# Side-chain replacements in a nanobody against citrate lyase subunit beta

The site on citrate lyase subunit beta from Enterobacteriaceae poses a problem of mixed chemistry. Glutamates and arginines surround a small patch of alanines and a tyrosine on a helix, with a loop alongside, so a binder must cover nonpolar surface while accommodating charges of both signs.

Target sequence: MNPRQIELLHQAYSPTRKEVEHAYEVIAAAEEAESRGLGVVSLNGKMIDGPIIDHARKVVALSASGIRD

Starting nanobody: QVQLQESGGGLVQPGGSLRLSCTASESSVRFLLVGWYRQISGKERELVARILIGNGITDYSDSVKGRFTITRDNTKNTVYLQMNSLKRGDTAVYYCNAVIRYNGQVDNIWGQGTQVTVSS

The predicted pose of the binder on its target:
């Protein structure tokens, strides 16, 4: 895969601005729960599980390469 | 029900400074994440500055880096946006958005906004 093809794939997978904003909210809730020793993370009345937290961290990491919208 | 109230907006000349405040209506509120956003007339709302309260990590849009600073007052339930070297292009309604902990619940809430006008 050449450099141009890699760049096009990154643009296609870049998170939106709203996705990045939500990811930070999830991370903030998760870090608060961890600092308090809580086994359950919630945000806006909904439970946030490990896969959701993992995805949020990936979204923030991807945002360093670009944000759509 | 917790509300966020922005204050400190107003009219200022280019090159001037303003400090915006975002205060929660209940003293027992814990801020977890606070973002300042702005809506320039005719444009979509955009992030200006964000602070992750637990570790103090901040993030700024490129358009405000070096001119704006987000801080928190640990003794008051208030977050600030210091805006220096203001430009006409900074004219907008500024909104506070926060993830808060209150009464065992974690929620994301928005303030009502405060107008900043930079005009000569």
């Amino acid at each position: 895969m050449n450099p141009r093809q890699i760049e096009l794939l990154h643009q296609a997978y870049s998170p939106t601005r709203k996705e990045v904003e939500h990811a930070y909210e999830v991370i903030a809730a998760a870090e608060e729960a961890e600092s308090r020793g809580l086994g359950v993370v919630s945000l806006n009345g909904k439970m946030i599980d490990g896969p959701i937290i993992d995805h949020a961290r990936k979204v923030v990491a991807l945002s360093a390469s670009g944000i759509r919208d | 029900q917790v509300q966020l109230q922005e204050s400190g907006g107003g009219l200022v000349q280019p090159g001037g400074s303003l400090r915006l405040s975002c205060t929660a209506s209940e003293s027992s509120v814990r801020f977890l994440l606070v973002g300042w956003y702005r809506q320039i007339s005719g444009k979509e709302r955009e992030l200006v500055a964000r602070i992750l309260i637990g570790n103090g990590i901040t993030d700024y849009s490129d358009s405000v880096k070096g001119r704006f600073t987000i801080t928190r007052d640990n003794t008051k339930n208030t977050v600030y946006l210091q805006m220096n070297s203001l430009k006409r292009g900074d004219t907008a309604v500024y909104y506070c958005n926060a993830v808060i902990r209150y009464n065992g619940q974690v929620d994301n809430i928005w303030g009502q906004g405060t107008q900043v006008t930079v005009s000569s």

All structures and outcomes here are predictions from a structural model and have not been verified by experiment. Numbering is sequential along each chain, without an antibody scheme, and residues belong to the binder unless assigned to the target. Each variant is built from, and compared with, the incumbent, the best design so far.

## 1. Val99 to Ala

Val99 in CDR3 rests against target Glu25. Shortening it to alanine gives a large predicted loss. Ala99 has no stable contact, the binder shifts, and the backbone hydrogen bond between Val106 and target Asn44 disappears, suggesting that valine's bulk supports neighboring interactions.

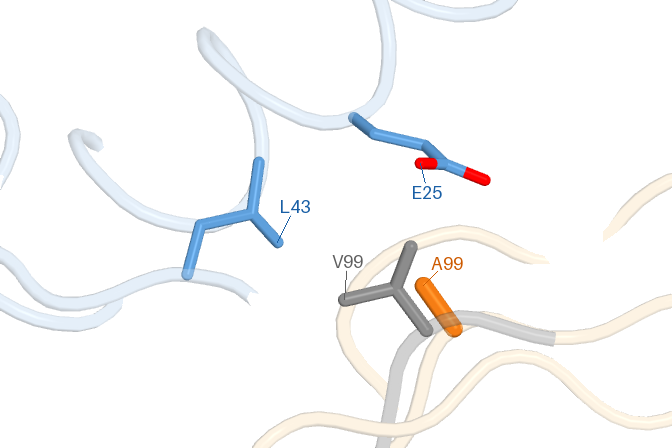
Val99 to Ala near target Glu25 and Leu43, with the old side chain gray, the new one orange and target residues blue. Throughout, dashed lines are the polar contacts of just the one model drawn; the discussion ignores those that don't recur across predictions.

## 2. Leu32 to Pro

Proline replaces Leu32, a CDR1 residue lying against target Glu32. The calculation strongly disfavors this variant. No reliable binding arrangement emerges, possibly because proline restricts the loop's backbone.

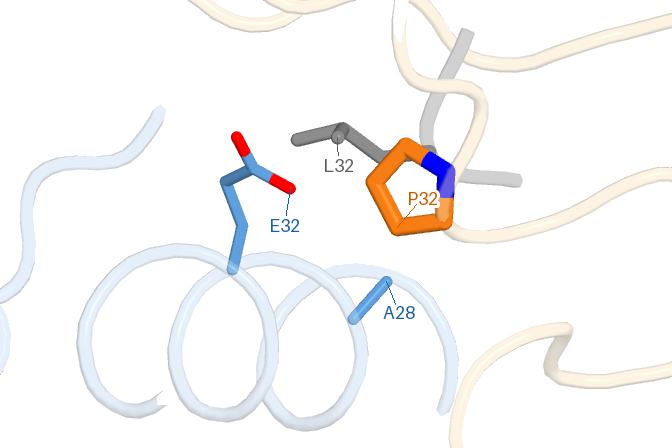
Leu32 to Pro beside target Ala28 and Glu32.

## 3. Leu52 to Phe and Asn55 to Pro

In CDR2, Leu52 contacts target Ala28 and Asn55 grazes target Glu31. With phenylalanine and proline in their places, predicted binding is much weaker. The binder's placement becomes uncertain; crowding by the ring or strain from proline could be responsible.

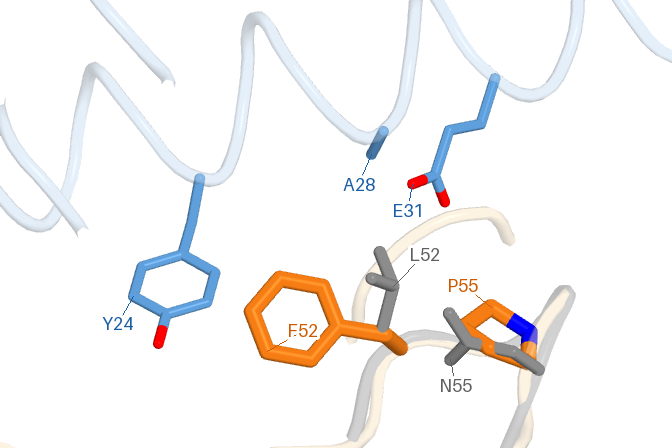
Leu52 to Phe and Asn55 to Pro, overlaid on the incumbent's pose near target Tyr24, Ala28 and Glu31.

## 4. Asn97 to Asp

Asn97 in CDR3 makes only marginal contact with target Glu25. Aspartate is predicted to be tolerated, without advantage, and is not kept. It puts a negative charge near that glutamate, perhaps too peripherally to matter.

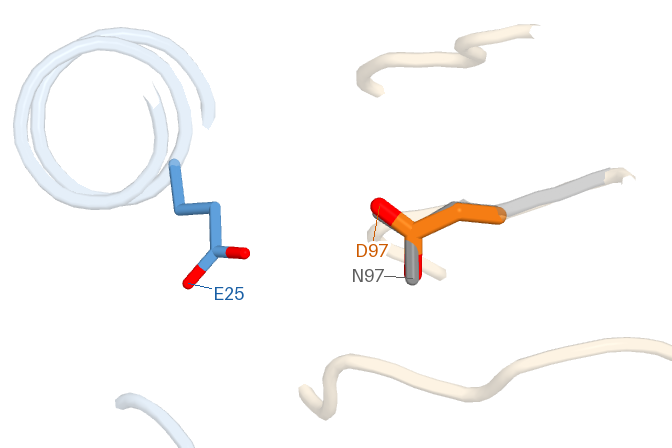
Asn97 to Asp beside target Glu25.

## 5. Arg101 to Asp

Arg101 in CDR3 lies against target Glu32 and Arg36, forming a salt bridge with the former despite the latter's like charge. Reversing its charge lowers predicted affinity. Asp101 pairs with target Arg36 but sits near the acidic target Glu32 and loses the packing, apparently a poor exchange.

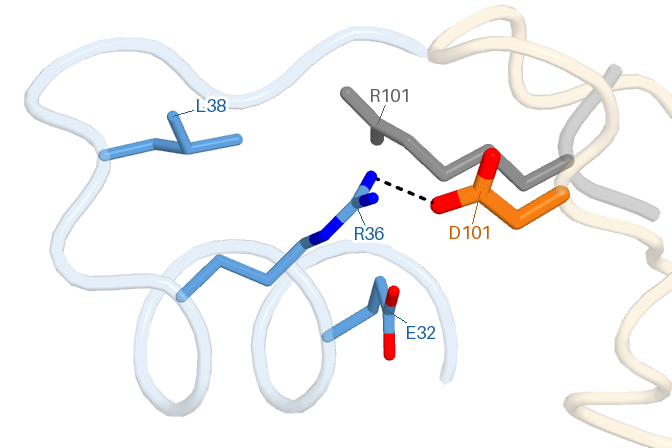
Arg101 to Asp with target Glu32, Arg36 and Leu38.

## 6. Leu32 to Tyr

Leu32, which contacts target Glu32, becomes tyrosine. This replacement is predicted to be severely damaging. The model finds no dependable pose, which suggests that the space beside the helix cannot accommodate an aromatic ring.

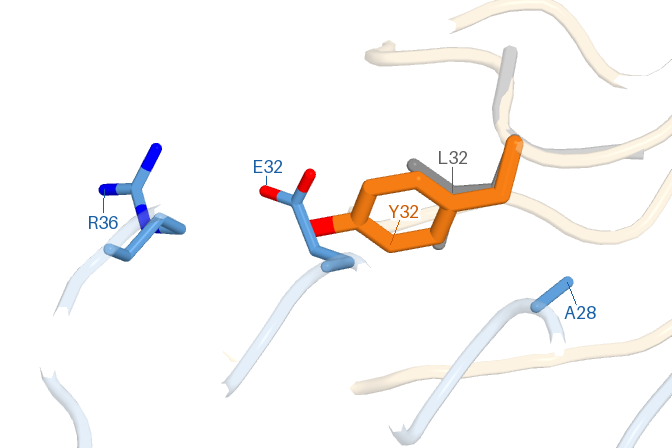
Leu32 to Tyr, overlaid on the incumbent's pose near target Ala28, Glu32 and Arg36.

## 7. Arg30 to Trp

Arg30 in CDR1 holds a positive charge near target Arg36, and tryptophan removes that charge. The result is a large predicted loss. Trp30 finds no lasting partner, so its ring seems to add bulk without useful packing.

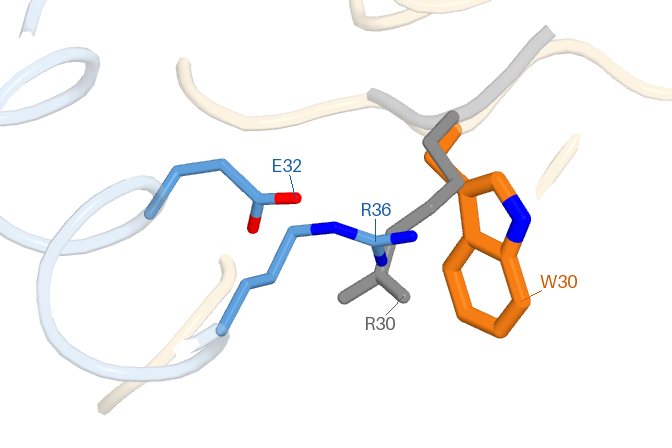
Arg30 to Trp near target Glu32 and Arg36.

## 8. Arg30 to Ile

Isoleucine offers a smaller neutral replacement for Arg30 beside target Arg36. Predicted binding is weaker. Ile30 only brushes that arginine; the original side chain may contribute more through attraction to the generally acidic helix than it costs in local repulsion.

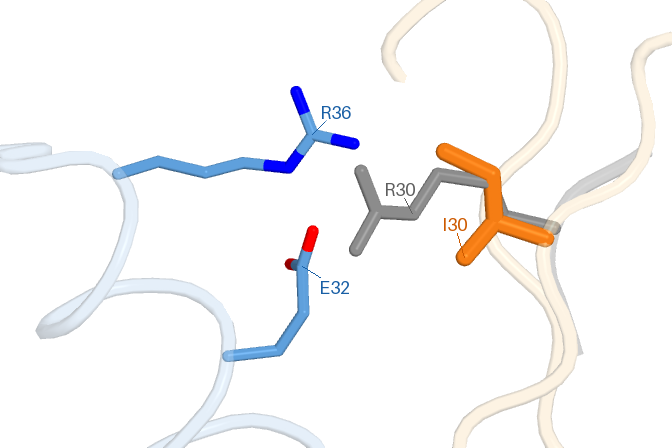
Arg30 to Ile near target Glu32 and Arg36.

## 9. Arg101 to Tyr

Tyrosine takes the place of Arg101 against target Glu32 and Arg36. Predicted affinity is far lower. Tyr101 still contacts both, but the salt bridge is gone and the binder shifts, implying that packing alone is insufficient here.

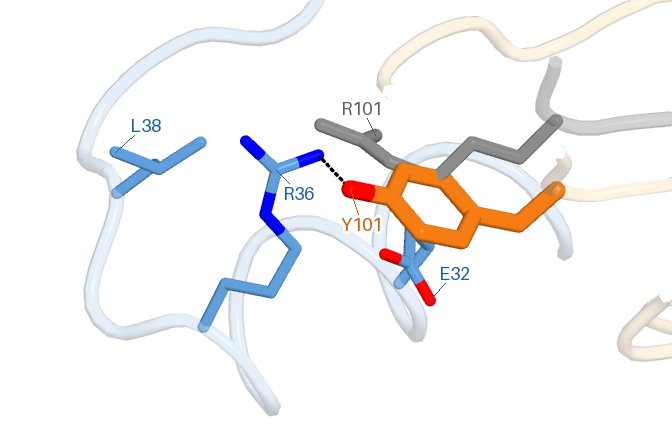
Arg101 to Tyr with target Glu32, Arg36 and Leu38.

## 10. Leu32 to Ile and Asp107 to Asn

Leu32 contacts target Glu32, while Asp107 in CDR3 skims target Asn44 and Gly45. Replacing them with isoleucine and asparagine yields a predicted gain, and this variant becomes the incumbent.

Ile32 keeps the glutamate contact and, together with Leu33, now reaches target Ala28, where Leu52 loses its packing. Asn107 lightly touches target Leu43, Asn44 and Gly45. Isoleucine's branching may fit the helix better, and removing a negative charge may suit an acidic site, but the contributions cannot be separated.

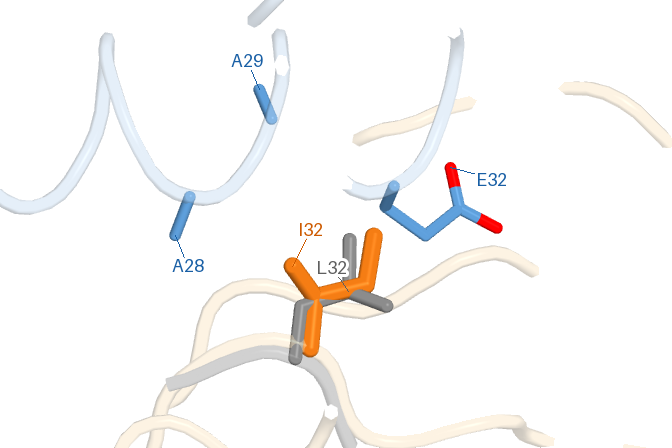
Leu32 to Ile with target Ala28, Ala29 and Glu32.

## 11. Leu33 to Phe and Asn108 to Trp

Leu33 in CDR1 covers target Tyr24, Glu25 and Ala28. Asn108 in CDR3 hydrogen-bonds to target Glu25 and shares a backbone hydrogen bond with target Asn44. Making both aromatic is heavily disfavored by the calculation. No well-defined complex results, plausibly because one or both rings overfill the interface.

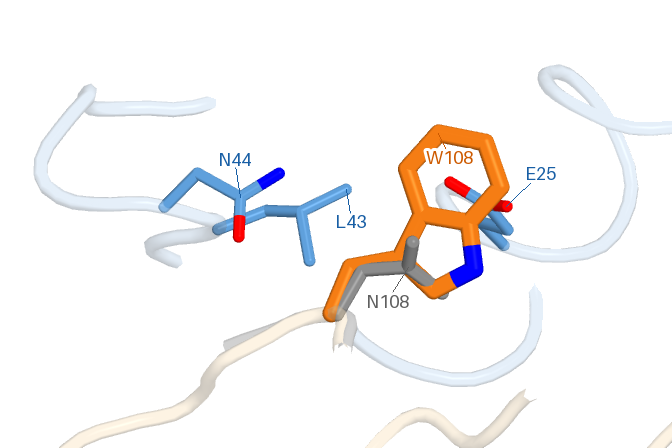
Asn108 to Trp, overlaid on the incumbent's pose near target Glu25, Leu43 and Asn44.

## 12. Gly54 to Arg

Gly54 in CDR2 has no consistent target contact. Arginine leaves predicted affinity essentially unchanged, so the incumbent stands. Arg54 grazes target Glu31 and Ser35, and Leu52 regains its packing against target Ala28. The added charge probably remains too exposed to help.

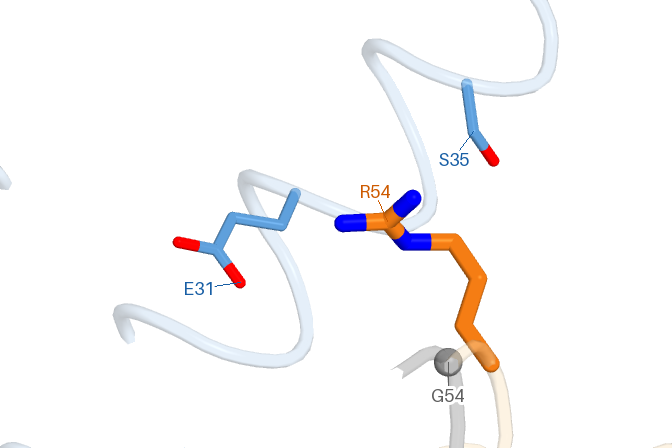
Gly54 to Arg near target Glu31 and Ser35.

## 13. Arg50 to Tyr and Leu52 to Arg

Arg50 in CDR2 leans on target Tyr24, while Leu52 lightly touches target Tyr24 and Glu31. Introducing tyrosine and arginine, respectively, causes a large predicted loss. In a different pose, Arg52 forms salt bridges with target Glu31 and Glu34, but Tyr50 has no stable partner. The new ion pairs apparently cannot compensate for the original fit.

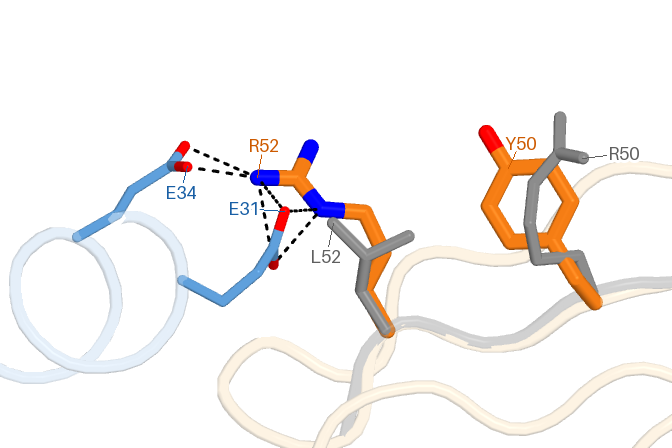
Arg50 to Tyr and Leu52 to Arg near target Glu31 and Glu34, with the incumbent overlaid on the new pose.

## 14. Arg50 to Trp and Leu52 to Met

The same two neighbors of target Tyr24 become tryptophan and methionine. Predicted binding is far weaker. The binder adopts another pose, with Trp50 against target Arg57 and Met52 against target Ile27. Both rearranged variants lack Arg50 and Leu52, so either residue may help set the orientation.

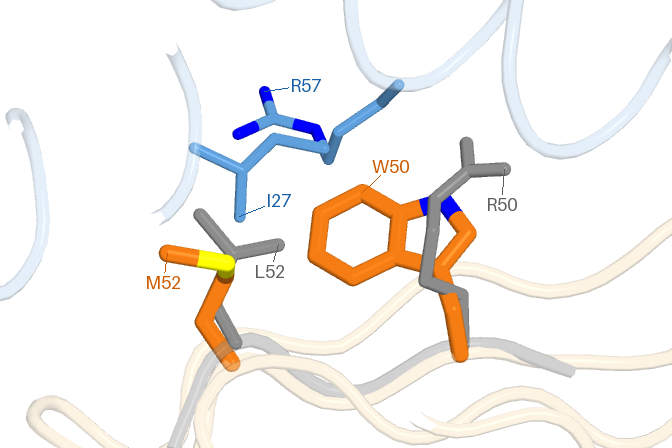
Arg50 to Trp and Leu52 to Met near target Ile27 and Arg57, with the incumbent overlaid on the new pose.

## 15. Asn107 to Gln and Asn108 to Arg

Asn107 skims the target loop, and Asn108 links target Glu25 and Asn44. Lengthening them to glutamine and arginine is predicted to be highly damaging. The binder cannot be placed reliably. Although arginine complements glutamate in charge, it may be too long here, and Gln107 could also contribute.

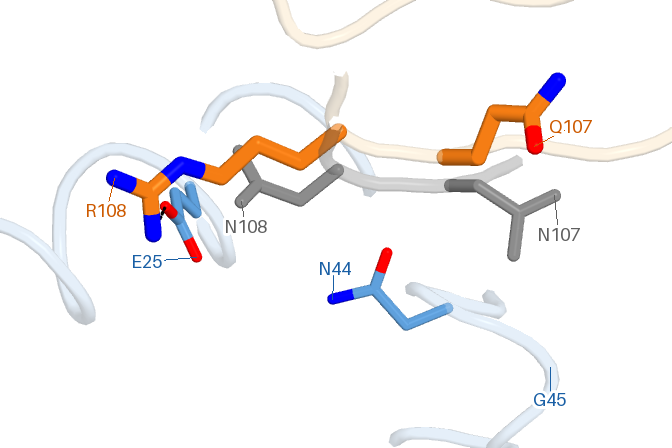
Asn107 to Gln and Asn108 to Arg with target Glu25, Asn44 and Gly45.

## 16. Arg30 to Lys

Lysine preserves the positive charge of Arg30 near target Arg36. The calculation disfavors it. Lys30 nevertheless gains packing and a salt bridge with target Glu32, so the contacts do not explain the result. Charge alone seems not to account for the preference for arginine.

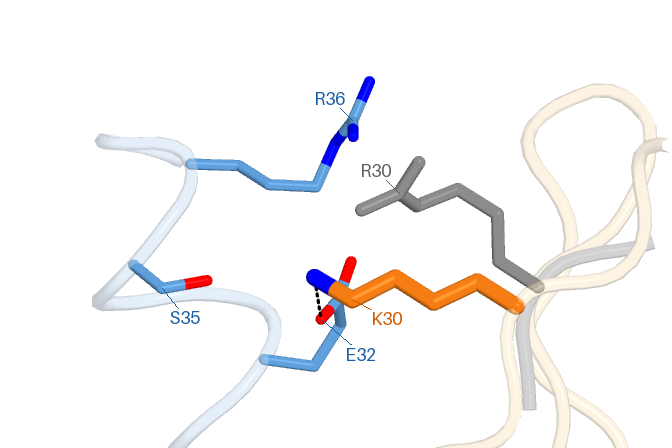
Arg30 to Lys with target Glu32, Ser35 and Arg36.

## 17. Asn108 to Thr

Threonine replaces Asn108, which lies against target Glu25, hydrogen-bonds to it and has a backbone hydrogen bond with target Asn44. Predicted affinity is higher, making this variant the incumbent. Thr108 retains these interactions and adds another hydrogen bond to target Asn44. Its short, branched side chain probably holds the hydroxyl well placed between helix and loop.

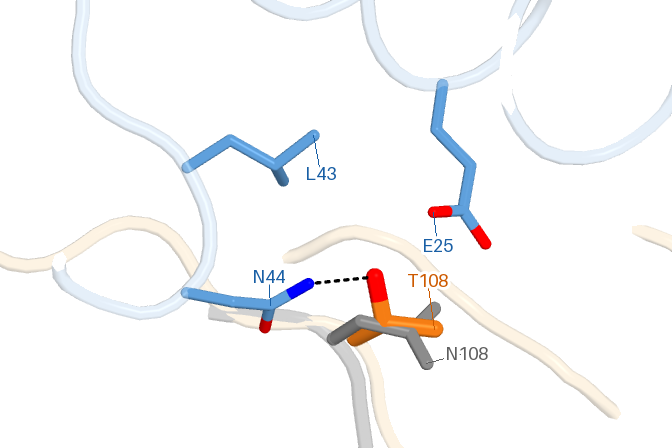
Asn108 to Thr with target Glu25, Leu43 and Asn44.

## 18. Gly54 to Arg and Asn55 to Ser

Gly54 lacks a regular partner, and Asn55 just reaches target Glu31. Arginine and serine together bring a predicted loss. Arg54 settles against target Ser35 and Leu52 against target Ala28, while Ser55 makes no lasting contact. Since Arg54 alone is neutral in the previous incumbent, Ser55 or the combination is the likelier cause.

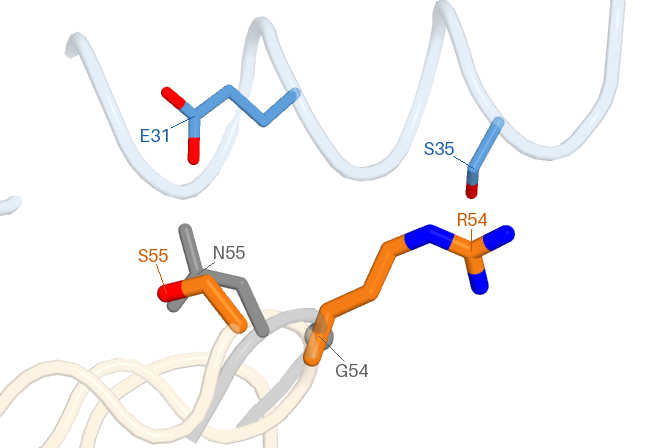
Gly54 to Arg and Asn55 to Ser near target Glu31 and Ser35.

## 19. Arg50 to Tyr and Arg101 to Leu

Arg50 contacts target Tyr24, and Arg101 forms the salt bridge with target Glu32. With tyrosine and leucine instead, predicted binding is much weaker. No trustworthy pose remains, perhaps because two positive charges facing an acidic helix are removed at once.

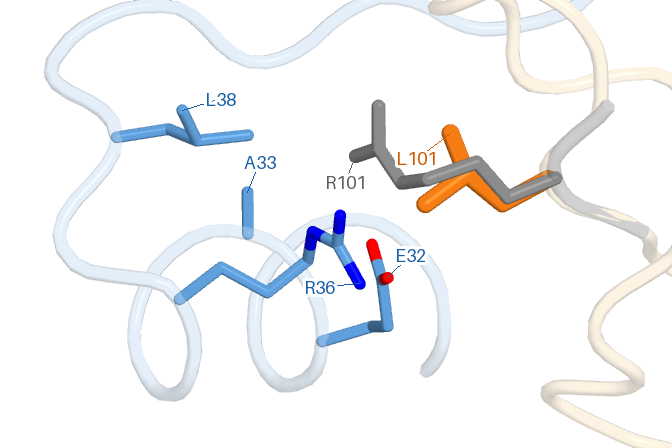
Arg101 to Leu, overlaid on the incumbent's pose near target Glu32, Ala33, Arg36 and Leu38.

## The resulting design and the target's preferences

The best design is variant 17, which carries Leu32 to Ile, Asp107 to Asn and Asn108 to Thr. Its predicted binding is stronger than that of the starting nanobody, and its interface is modelled with confidence.

Final sequence: QVQLQESGGGLVQPGGSLRLSCTASESSVRFILVGWYRQISGKERELVARILIGNGITDYSDSVKGRFTITRDNTKNTVYLQMNSLKRGDTAVYYCNAVIRYNGQVNTIWGQGTQVTVSS

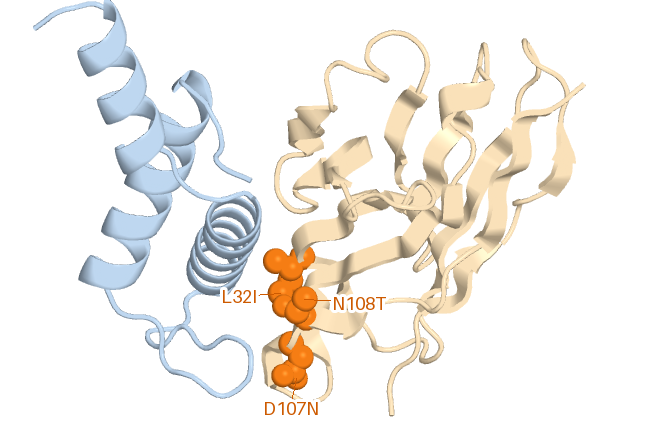
The final complex, with the target pale blue, the binder pale orange and side chains that differ from the start as orange spheres.

The predictions favor medium-sized aliphatic side chains along the helix: Ile32 against target Ala28 and Glu32, Leu33 over target Tyr24, Glu25 and Ala28, and Val99 against target Glu25. At the loop, they favor a small hydrogen-bonding residue, Thr108, linking target Glu25 and Asn44 beside the backbone pairing of Val106. Neutral Asn107 is supported only jointly with Ile32.

Arginine is preferred at binder position 101, where it combines packing with a salt bridge, and at position 30 for less evident reasons. Arg50 against target Tyr24 also appears worth keeping, although it is never replaced alone. From the framework, Tyr37 contacts target Glu21 and Arg45 shares a backbone hydrogen bond with target Arg17; neither is tested.

The calculation disfavors shrinking Val99, as well as variants that bring proline or new aromatic rings into the contacting loops. An added salt bridge does not by itself promise a predicted gain, and the favored variants make modest changes that preserve the existing fit.